Student: The target is a NUDIX hydrolase from Micrococcales: MSPSMVIAAGGIVVRVRAHGPELVLIHRPKYDDWSLPKGKVDPGEGIADAALREVEEETALRCELGDYVGTIVYTDETDSPKRTHYWLMSVVGERDFVPNREIDGRRWVSIDDATALLRRAEDRSLLDVITPAVALP

The starting binder is a nanobody: QVQLVESGGGLVQPGGRLRLSCAASGFTFSRRTMQWYRQSPGTERELVAAINFDGSDTDYGDSVKGRFTISRDNAKTTVYLEMNSLKPEDTATYYCSALRGLRPYWGRGTQVTVSS

Co-folded model of the target and the binder:
Amino acid sequence: MSPSMVIAAGGIVVRVRAHGPELVLIHRPKYDDWSLPKGKVDPGEGIADAALREVEEETALRCELGDYVGTIVYTDETDSPKRTHYWLMSVVGERDFVPNREIDGRRWVSIDDATALLRRAEDRSLLDVITPAVALP
Amino acid sequence: QVQLVESGGGLVQPGGRLRLSCAASGFTFSRRTMQWYRQSPGTERELVAAINFDGSDTDYGDSVKGRFTISRDNAKTTVYLEMNSLKPEDTATYYCSALRGLRPYWGRGTQVTVSS
Repeated sequence: MSPSMVIAAGGIVVRVRAHGPELVLIHRPKYDDWSLPKGKVDPGEGIADAALREVEEETALRCELGDYVGTIVYTDETDSPKRTHYWLMSVVGERDFVPNREIDGRRWVSIDDATALLRRAEDRSLLDVITPAVALP
Repeated sequence: QVQLVESGGGLVQPGGRLRLSCAASGFTFSRRTMQWYRQSPGTERELVAAINFDGSDTDYGDSVKGRFTISRDNAKTTVYLEMNSLKPEDTATYYCSALRGLRPYWGRGTQVTVSS
């Protein structure tokens, strides 16, 4: 048991379009990358609650939880292990998106475009859940 | 229990106009994406139009852009599809749908027939 593990939570925010599902990515100017919205869980906060809070903070989208997807574990640049929990999410509210130094872009993208934009193979593997989750009976 | 009841379908000549309504109950309507789908026999259901919780974002299938308009009235818990310049290719059963999470709930459908 080590308190050095960082616990984070985030979301795969999905909407259905005529051309297929889209998801939200955010742009981080520090890394010049597009990634899934996520952030650290606060002390005493539930992990699912953190996922919803971090998604709203980073995207201006208020969401409700869908299915749990799983975790991605990696070691960051400070050599600290990080575990990020992800949920599927759908939008139930929206505020104006206001860029800042940490997050300066928000984009709805197709699964194909997200696959091209996400740098980590682990993050790309999470996208496999979207098509079954939105499939019509 | 979710209930979606479509109305306003019928027989119309090419170039005609119809307005579909979908009365909704059993869920928090003002927080849900609403959609219209259509299906002809032997085909898959296709998305016709979608509208987000407050109406600020809409999307349309390519074949209906510029001719159909989706709208909603959250006070009446009703979603609408205004259909103009109707073509025989628009003949289908039209279904109202509500997304709960990512899972669609369906109405029974209303028939639209465009025939000369």

Tutor: All structures and binding changes here are computed predictions, not measurements.

Student: Numbering each chain sequentially, does the binder mutation D59I improve on the starting template?

Tutor: No, predicted binding declines sharply. Asp59 in CDR2 rests against target Arg17 and hydrogen-bonds to the backbone of target Ala18. Isoleucine's side chain cannot make that bond, which may be why the variant has no reliable placement.

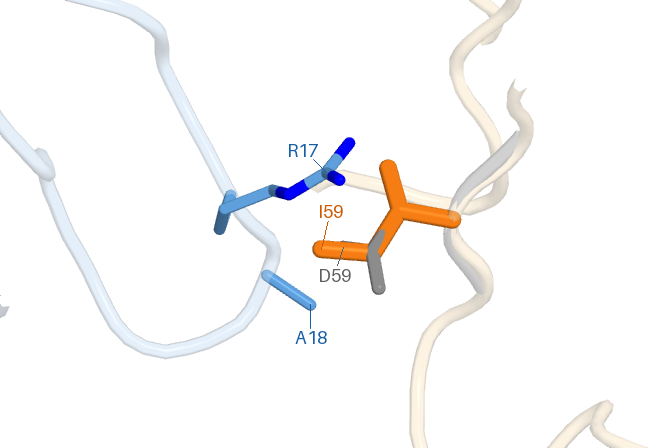
D59I overlaid on the earlier pose near Arg17 and Ala18, with the old side chain gray, the new one orange and target residues blue. The close-ups each come from a single predicted structure, whose polar contacts are dashed; the text follows the consensus of the predictions, so the two can differ.

Student: How would you describe the impact of P104G?

Tutor: Negative, most likely. Pro104 in CDR3 grazes target Leu136, while glycine makes no lasting contact, though binder Leu47 gains target Val16. Proline's rigidity may help shape the loop.

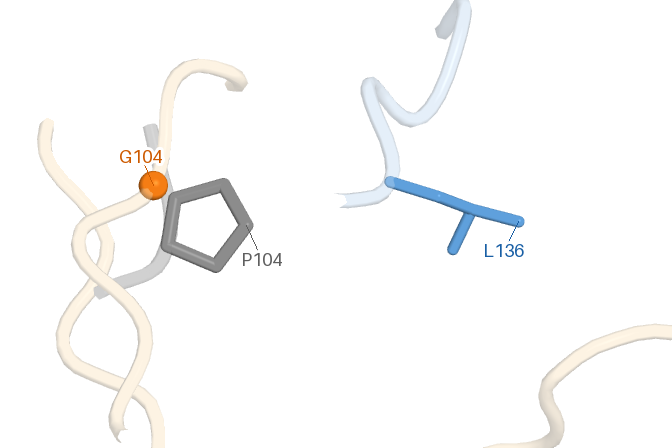
P104G near target Leu136.

Student: How does L102I compare with the template?

Tutor: It probably underperforms. Leu102 in CDR3 nestles against the target's hydrophobic Val14, Leu88 and Val134. Isoleucine branches closer to the backbone and loses Val134, suggesting that shape matters here.

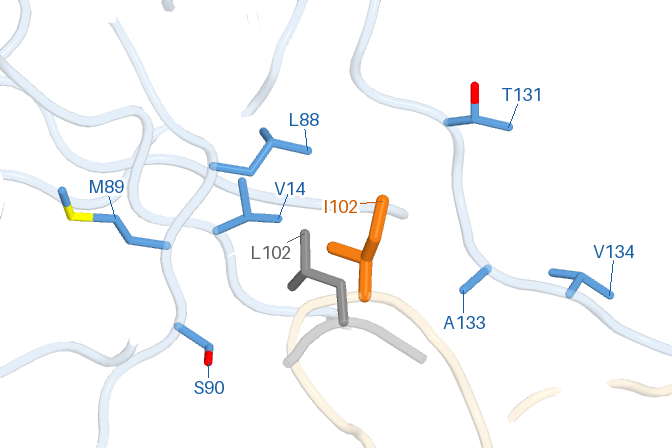
L102I among target Val14, Leu88 and Val134.

Student: Should T33D be avoided?

Tutor: No, it boosts predicted binding and enters the template. Neither threonine nor aspartate at this CDR1 position touches the target consistently, so contacts don't explain the gain. Longer-range attraction to target Arg15 is one possibility.

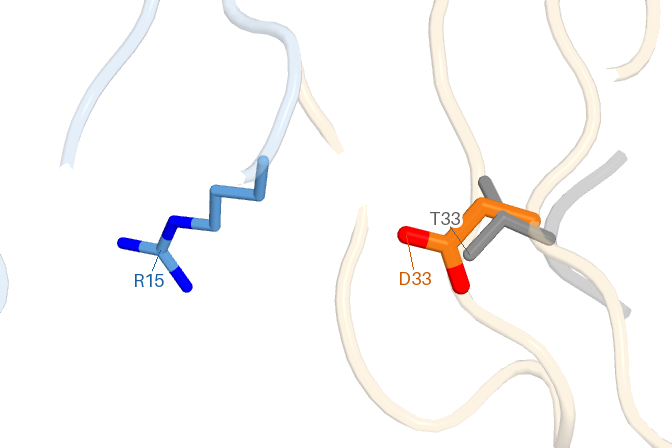
T33D near target Arg15.

Student: Does R32E+L99D enhance binding?

Tutor: No, it reduces modelled binding. Arg32 in CDR1 forms a salt bridge with target Glu64, whereas Glu32 puts two negative charges together. Leu99 in CDR3 lies against target Val16, while Asp99 only skims that residue and target Ser90. Binder Tyr37 also loses target Leu136. Either mutation could be responsible.

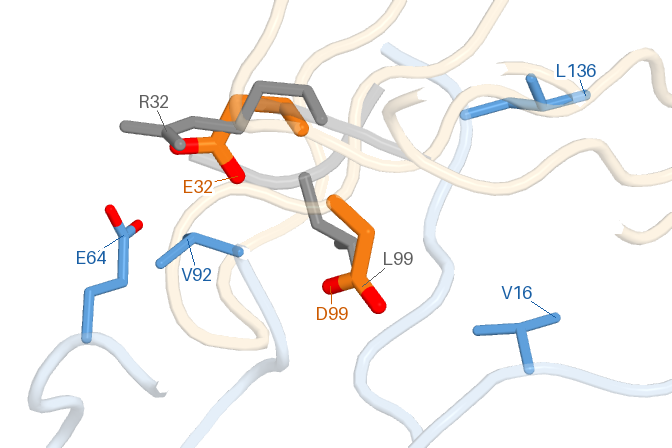
R32E+L99D with target Val16, Glu64, Val92 and Leu136.

Student: Does D59H bind better than the template?

Tutor: No, computed binding falls steeply, and no dependable pose emerges. Like isoleucine, histidine removes the carboxylate beside target Arg17 and Ala18, so polarity alone seems insufficient.

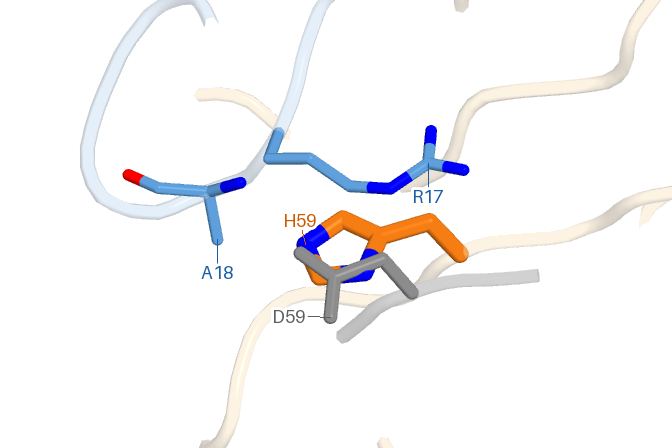
D59H beside target Arg17 and Ala18.

Student: What is the impact of G101D?

Tutor: Positive, most likely, and it joins the template. Gly101 in CDR3 only brushes target Gly66. Aspartate fits against target Gly66 and Asp67 and hydrogen-bonds to the latter's backbone, while binder Leu102 gains target Ile130. These gains apparently outweigh the repulsion between the aspartates.

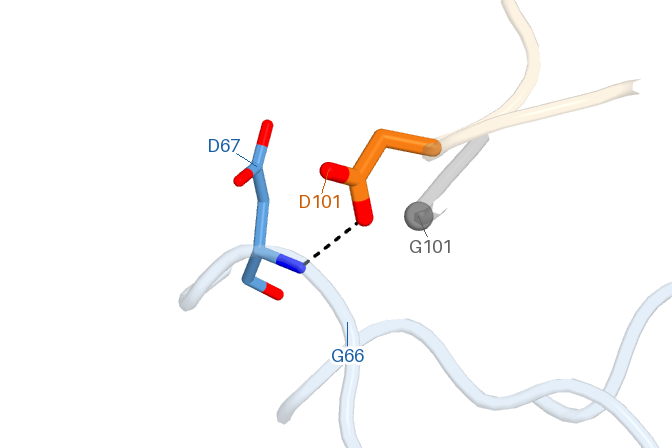
G101D near target Gly66 and Asp67, with the old binder overlaid on the new pose.

Student: How does D57Y fare against the template?

Tutor: It probably underperforms by a wide margin. Asp57 in CDR2 forms salt bridges with target Arg15 and Arg17. Bulky, neutral tyrosine cannot replace that pairing, and the variant finds no convincing pose.

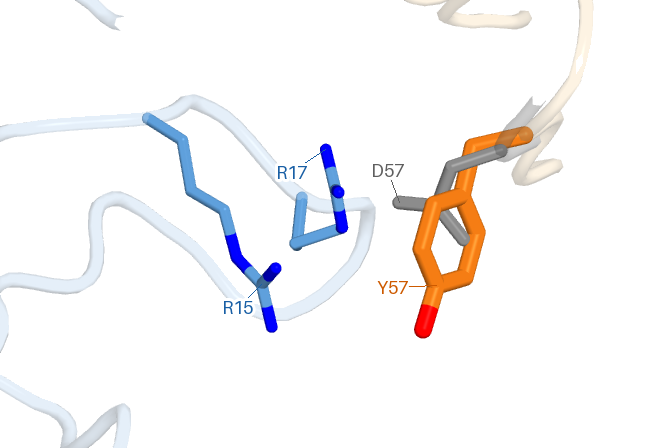
D57Y beside target Arg15 and Arg17.

Student: Should L102I be avoided on the current template?

Tutor: Yes, predicted binding drops again. Isoleucine keeps target Val14, Leu88 and, this time, Val134, but trades Ile130 for Ala133. Both steps suggest that leucine fits this patch better.

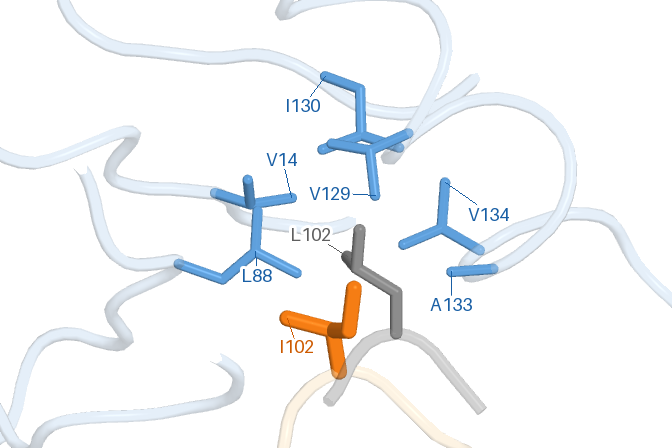
L102I among target Val14, Leu88, Ile130, Ala133 and Val134.

Student: Does F53S enhance binding?

Tutor: No, it is expected to reduce it. Phe53 in CDR2 covers target Val91, Val92 and Gly93, while small, polar serine hardly reaches the last two. Binder Arg45 also loses target Pro137, and binder Asp101 loses target Gly66 and its hydrogen bond. The ring may steady the wider interface.

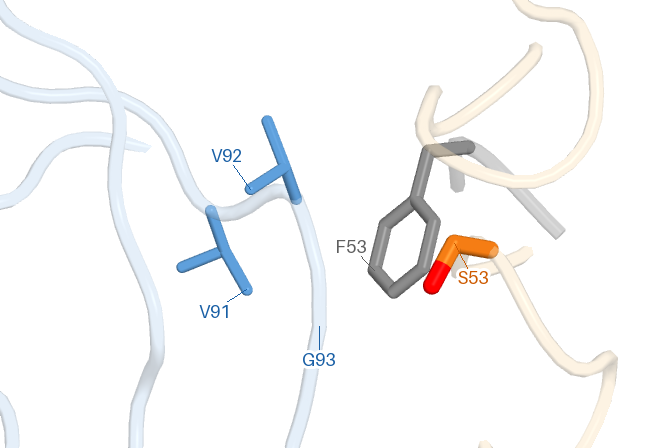
F53S beside target Val91, Val92 and Gly93.

Student: Does R31E improve on the template?

Tutor: No, predicted binding is on a par, so the template stays. Arg31 in CDR1 sits near the similarly charged target Arg62. Glutamate makes a salt bridge there and still contacts target Val92. However, binder Asp101 loses target Gly66 and Asp67 and approaches the target's negative Glu64, perhaps cancelling the benefit.

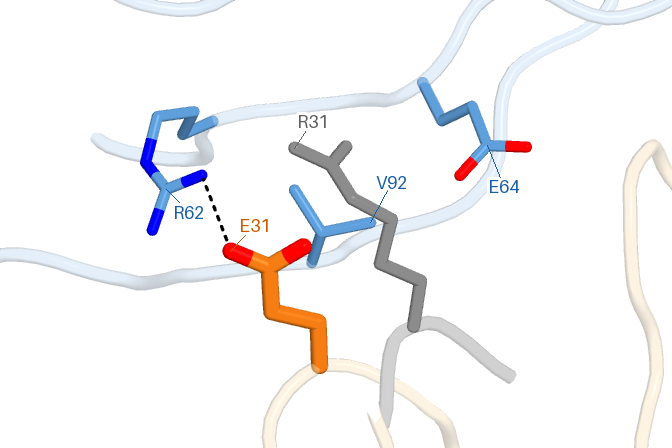
R31E with target Arg62, Glu64 and Val92.

Student: How would you describe the effect of F53L+L102P?

Tutor: Strongly negative, most likely. Binder Leu53 keeps target Val91 and Val92 but loses Gly93. Binder Pro102 gives up leucine's hydrophobic contacts and merely grazes target Asp67 and Ala133. A new salt bridge from binder Arg100 to target Glu64 does not compensate. Proline looks more disruptive, but this step cannot separate the two.

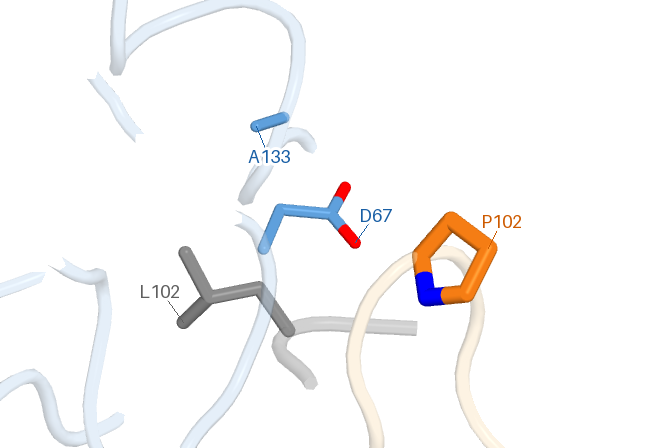
L102P near target Asp67 and Ala133, with the old binder overlaid on the new pose.

Student: How does R32Y measure up to the template?

Tutor: It probably falls far short. Tyrosine lies against target Glu64 and Val92, but replaces the salt bridge to Glu64 with a hydrogen bond. Binder Asp101 also loses its hold on target Gly66 and Asp67. Positive charge seems more useful here than extra packing.

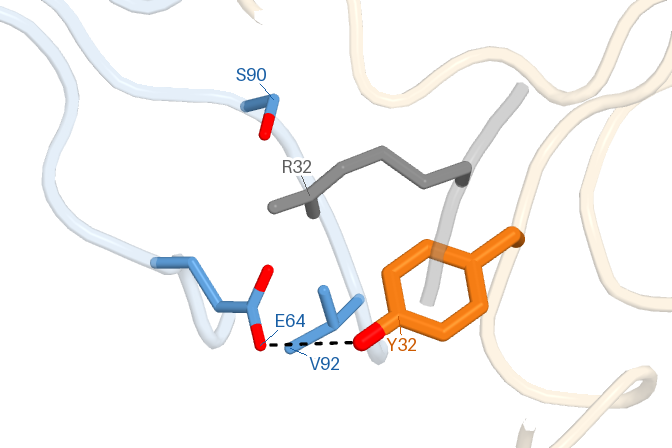
R32Y with target Glu64, Ser90 and Val92.

Student: Should D57T be avoided?

Tutor: Yes, modelled binding drops. Threonine gives up the salt bridges to target Arg15 and Arg17, only brushing the latter. Binder Arg45 and Leu102 also lose target Pro137 and Ile130, respectively. Since even a small replacement hurts, the charge probably matters.

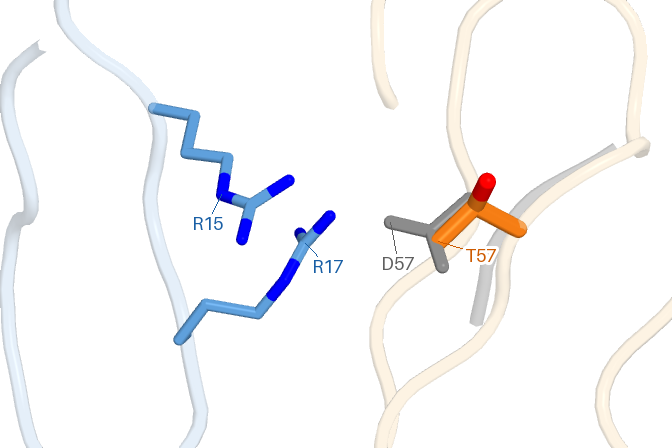
D57T beside target Arg15 and Arg17.

Student: Does D33R strengthen binding?

Tutor: No, it greatly reduces predicted binding and leaves no trustworthy pose. In this template, binder Asp33 lightly touches target Arg15. Arginine would bring bulk and positive charge toward an already positive patch.

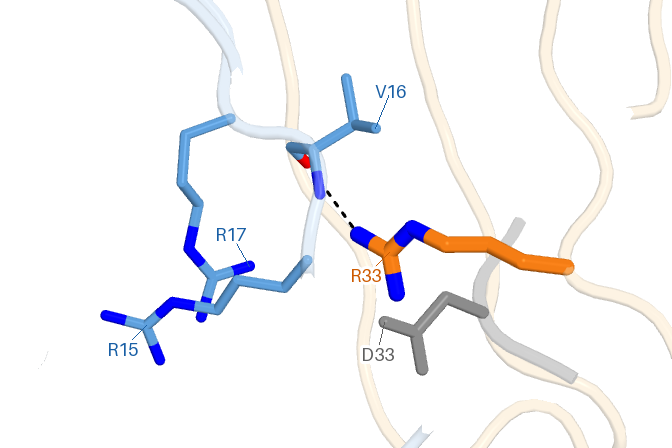
D33R near target Arg15, Val16 and Arg17.

Student: Is binding better with D57L+D101Y than with the template?

Tutor: No, computed binding declines steeply, and the binder cannot be placed reliably. The mutations remove the carboxylates that pair with target Arg15 and Arg17 and bond to the backbone of target Asp67. Earlier steps make D57L a suspect, but tyrosine's share is unknown.

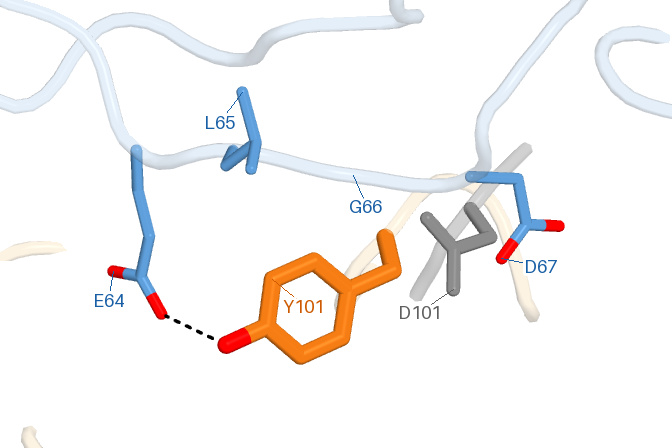
D101Y near target Glu64, Leu65, Gly66 and Asp67.

Student: What effect does L102V have?

Tutor: Negative, most likely. Valine retains target Leu88 but loses Val14, Ile130 and Val134. It appears too short to span the patch.

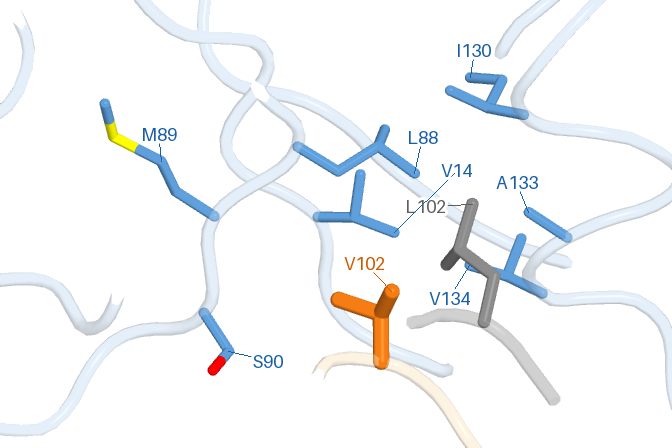
L102V among target Val14, Leu88, Ile130 and Val134.

Student: How does R31H+A50V compare with the template?

Tutor: It probably outperforms it, and both mutations are kept. Binder His31 still contacts target Val92, without the charge conflict with target Arg62. In CDR2, Ala50 skims target Val16, and valine also brushes target Arg17. Binder Asp101 gains target Leu88. Reduced repulsion or a snugger fit may help, but neither mutation is tested alone.

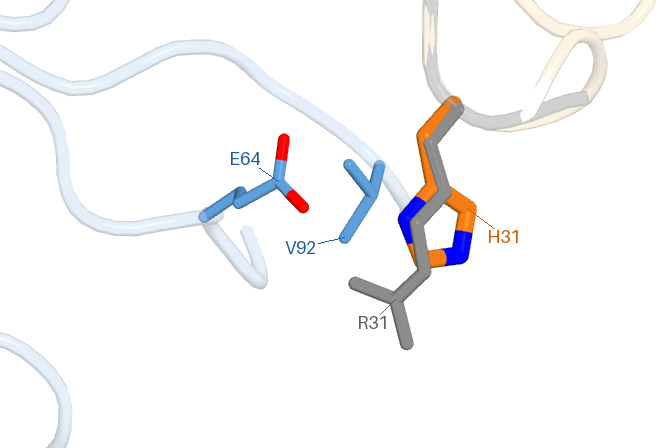
R31H near target Glu64 and Val92.

Student: Which design is best overall?

Tutor: The one carrying R31H+T33D+A50V+G101D, which has a confidently modelled interface and is predicted to bind far better than the start: QVQLVESGGGLVQPGGRLRLSCAASGFTFSHRDMQWYRQSPGTERELVAVINFDGSDTDYGDSVKGRFTISRDNAKTTVYLEMNSLKPEDTATYYCSALRDLRPYWGRGTQVTVSS

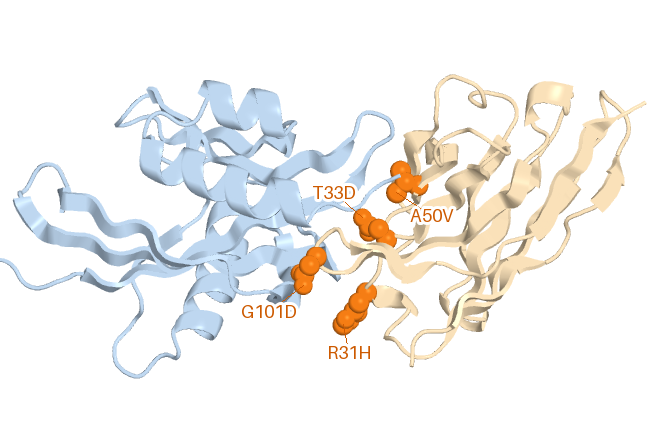
The final complex, with the target pale blue, the binder pale orange and side chains that differ from the start as orange spheres.

Student: What does this target want from a binder?

Tutor: The predictions favor negative charge facing target Arg15 and Arg17, from binder Asp57 and Asp59, with Asp33 nearby. They favor positive binder Arg32 opposite target Glu64, and binder Asp101 bonding to the backbone of target Asp67.

For packing, they favor binder Phe53 across target Val91 to Gly93, and binder Leu102 in the hydrophobic patch around target Val14 and Val134. In the binder, Pro104 is worth keeping, while His31 and Val50 are supported only as a pair.

They argue against removing or reversing those key charges, shrinking Phe53 to serine, or replacing Leu102 even with isoleucine or valine. A new salt bridge need not help when contacts elsewhere are lost.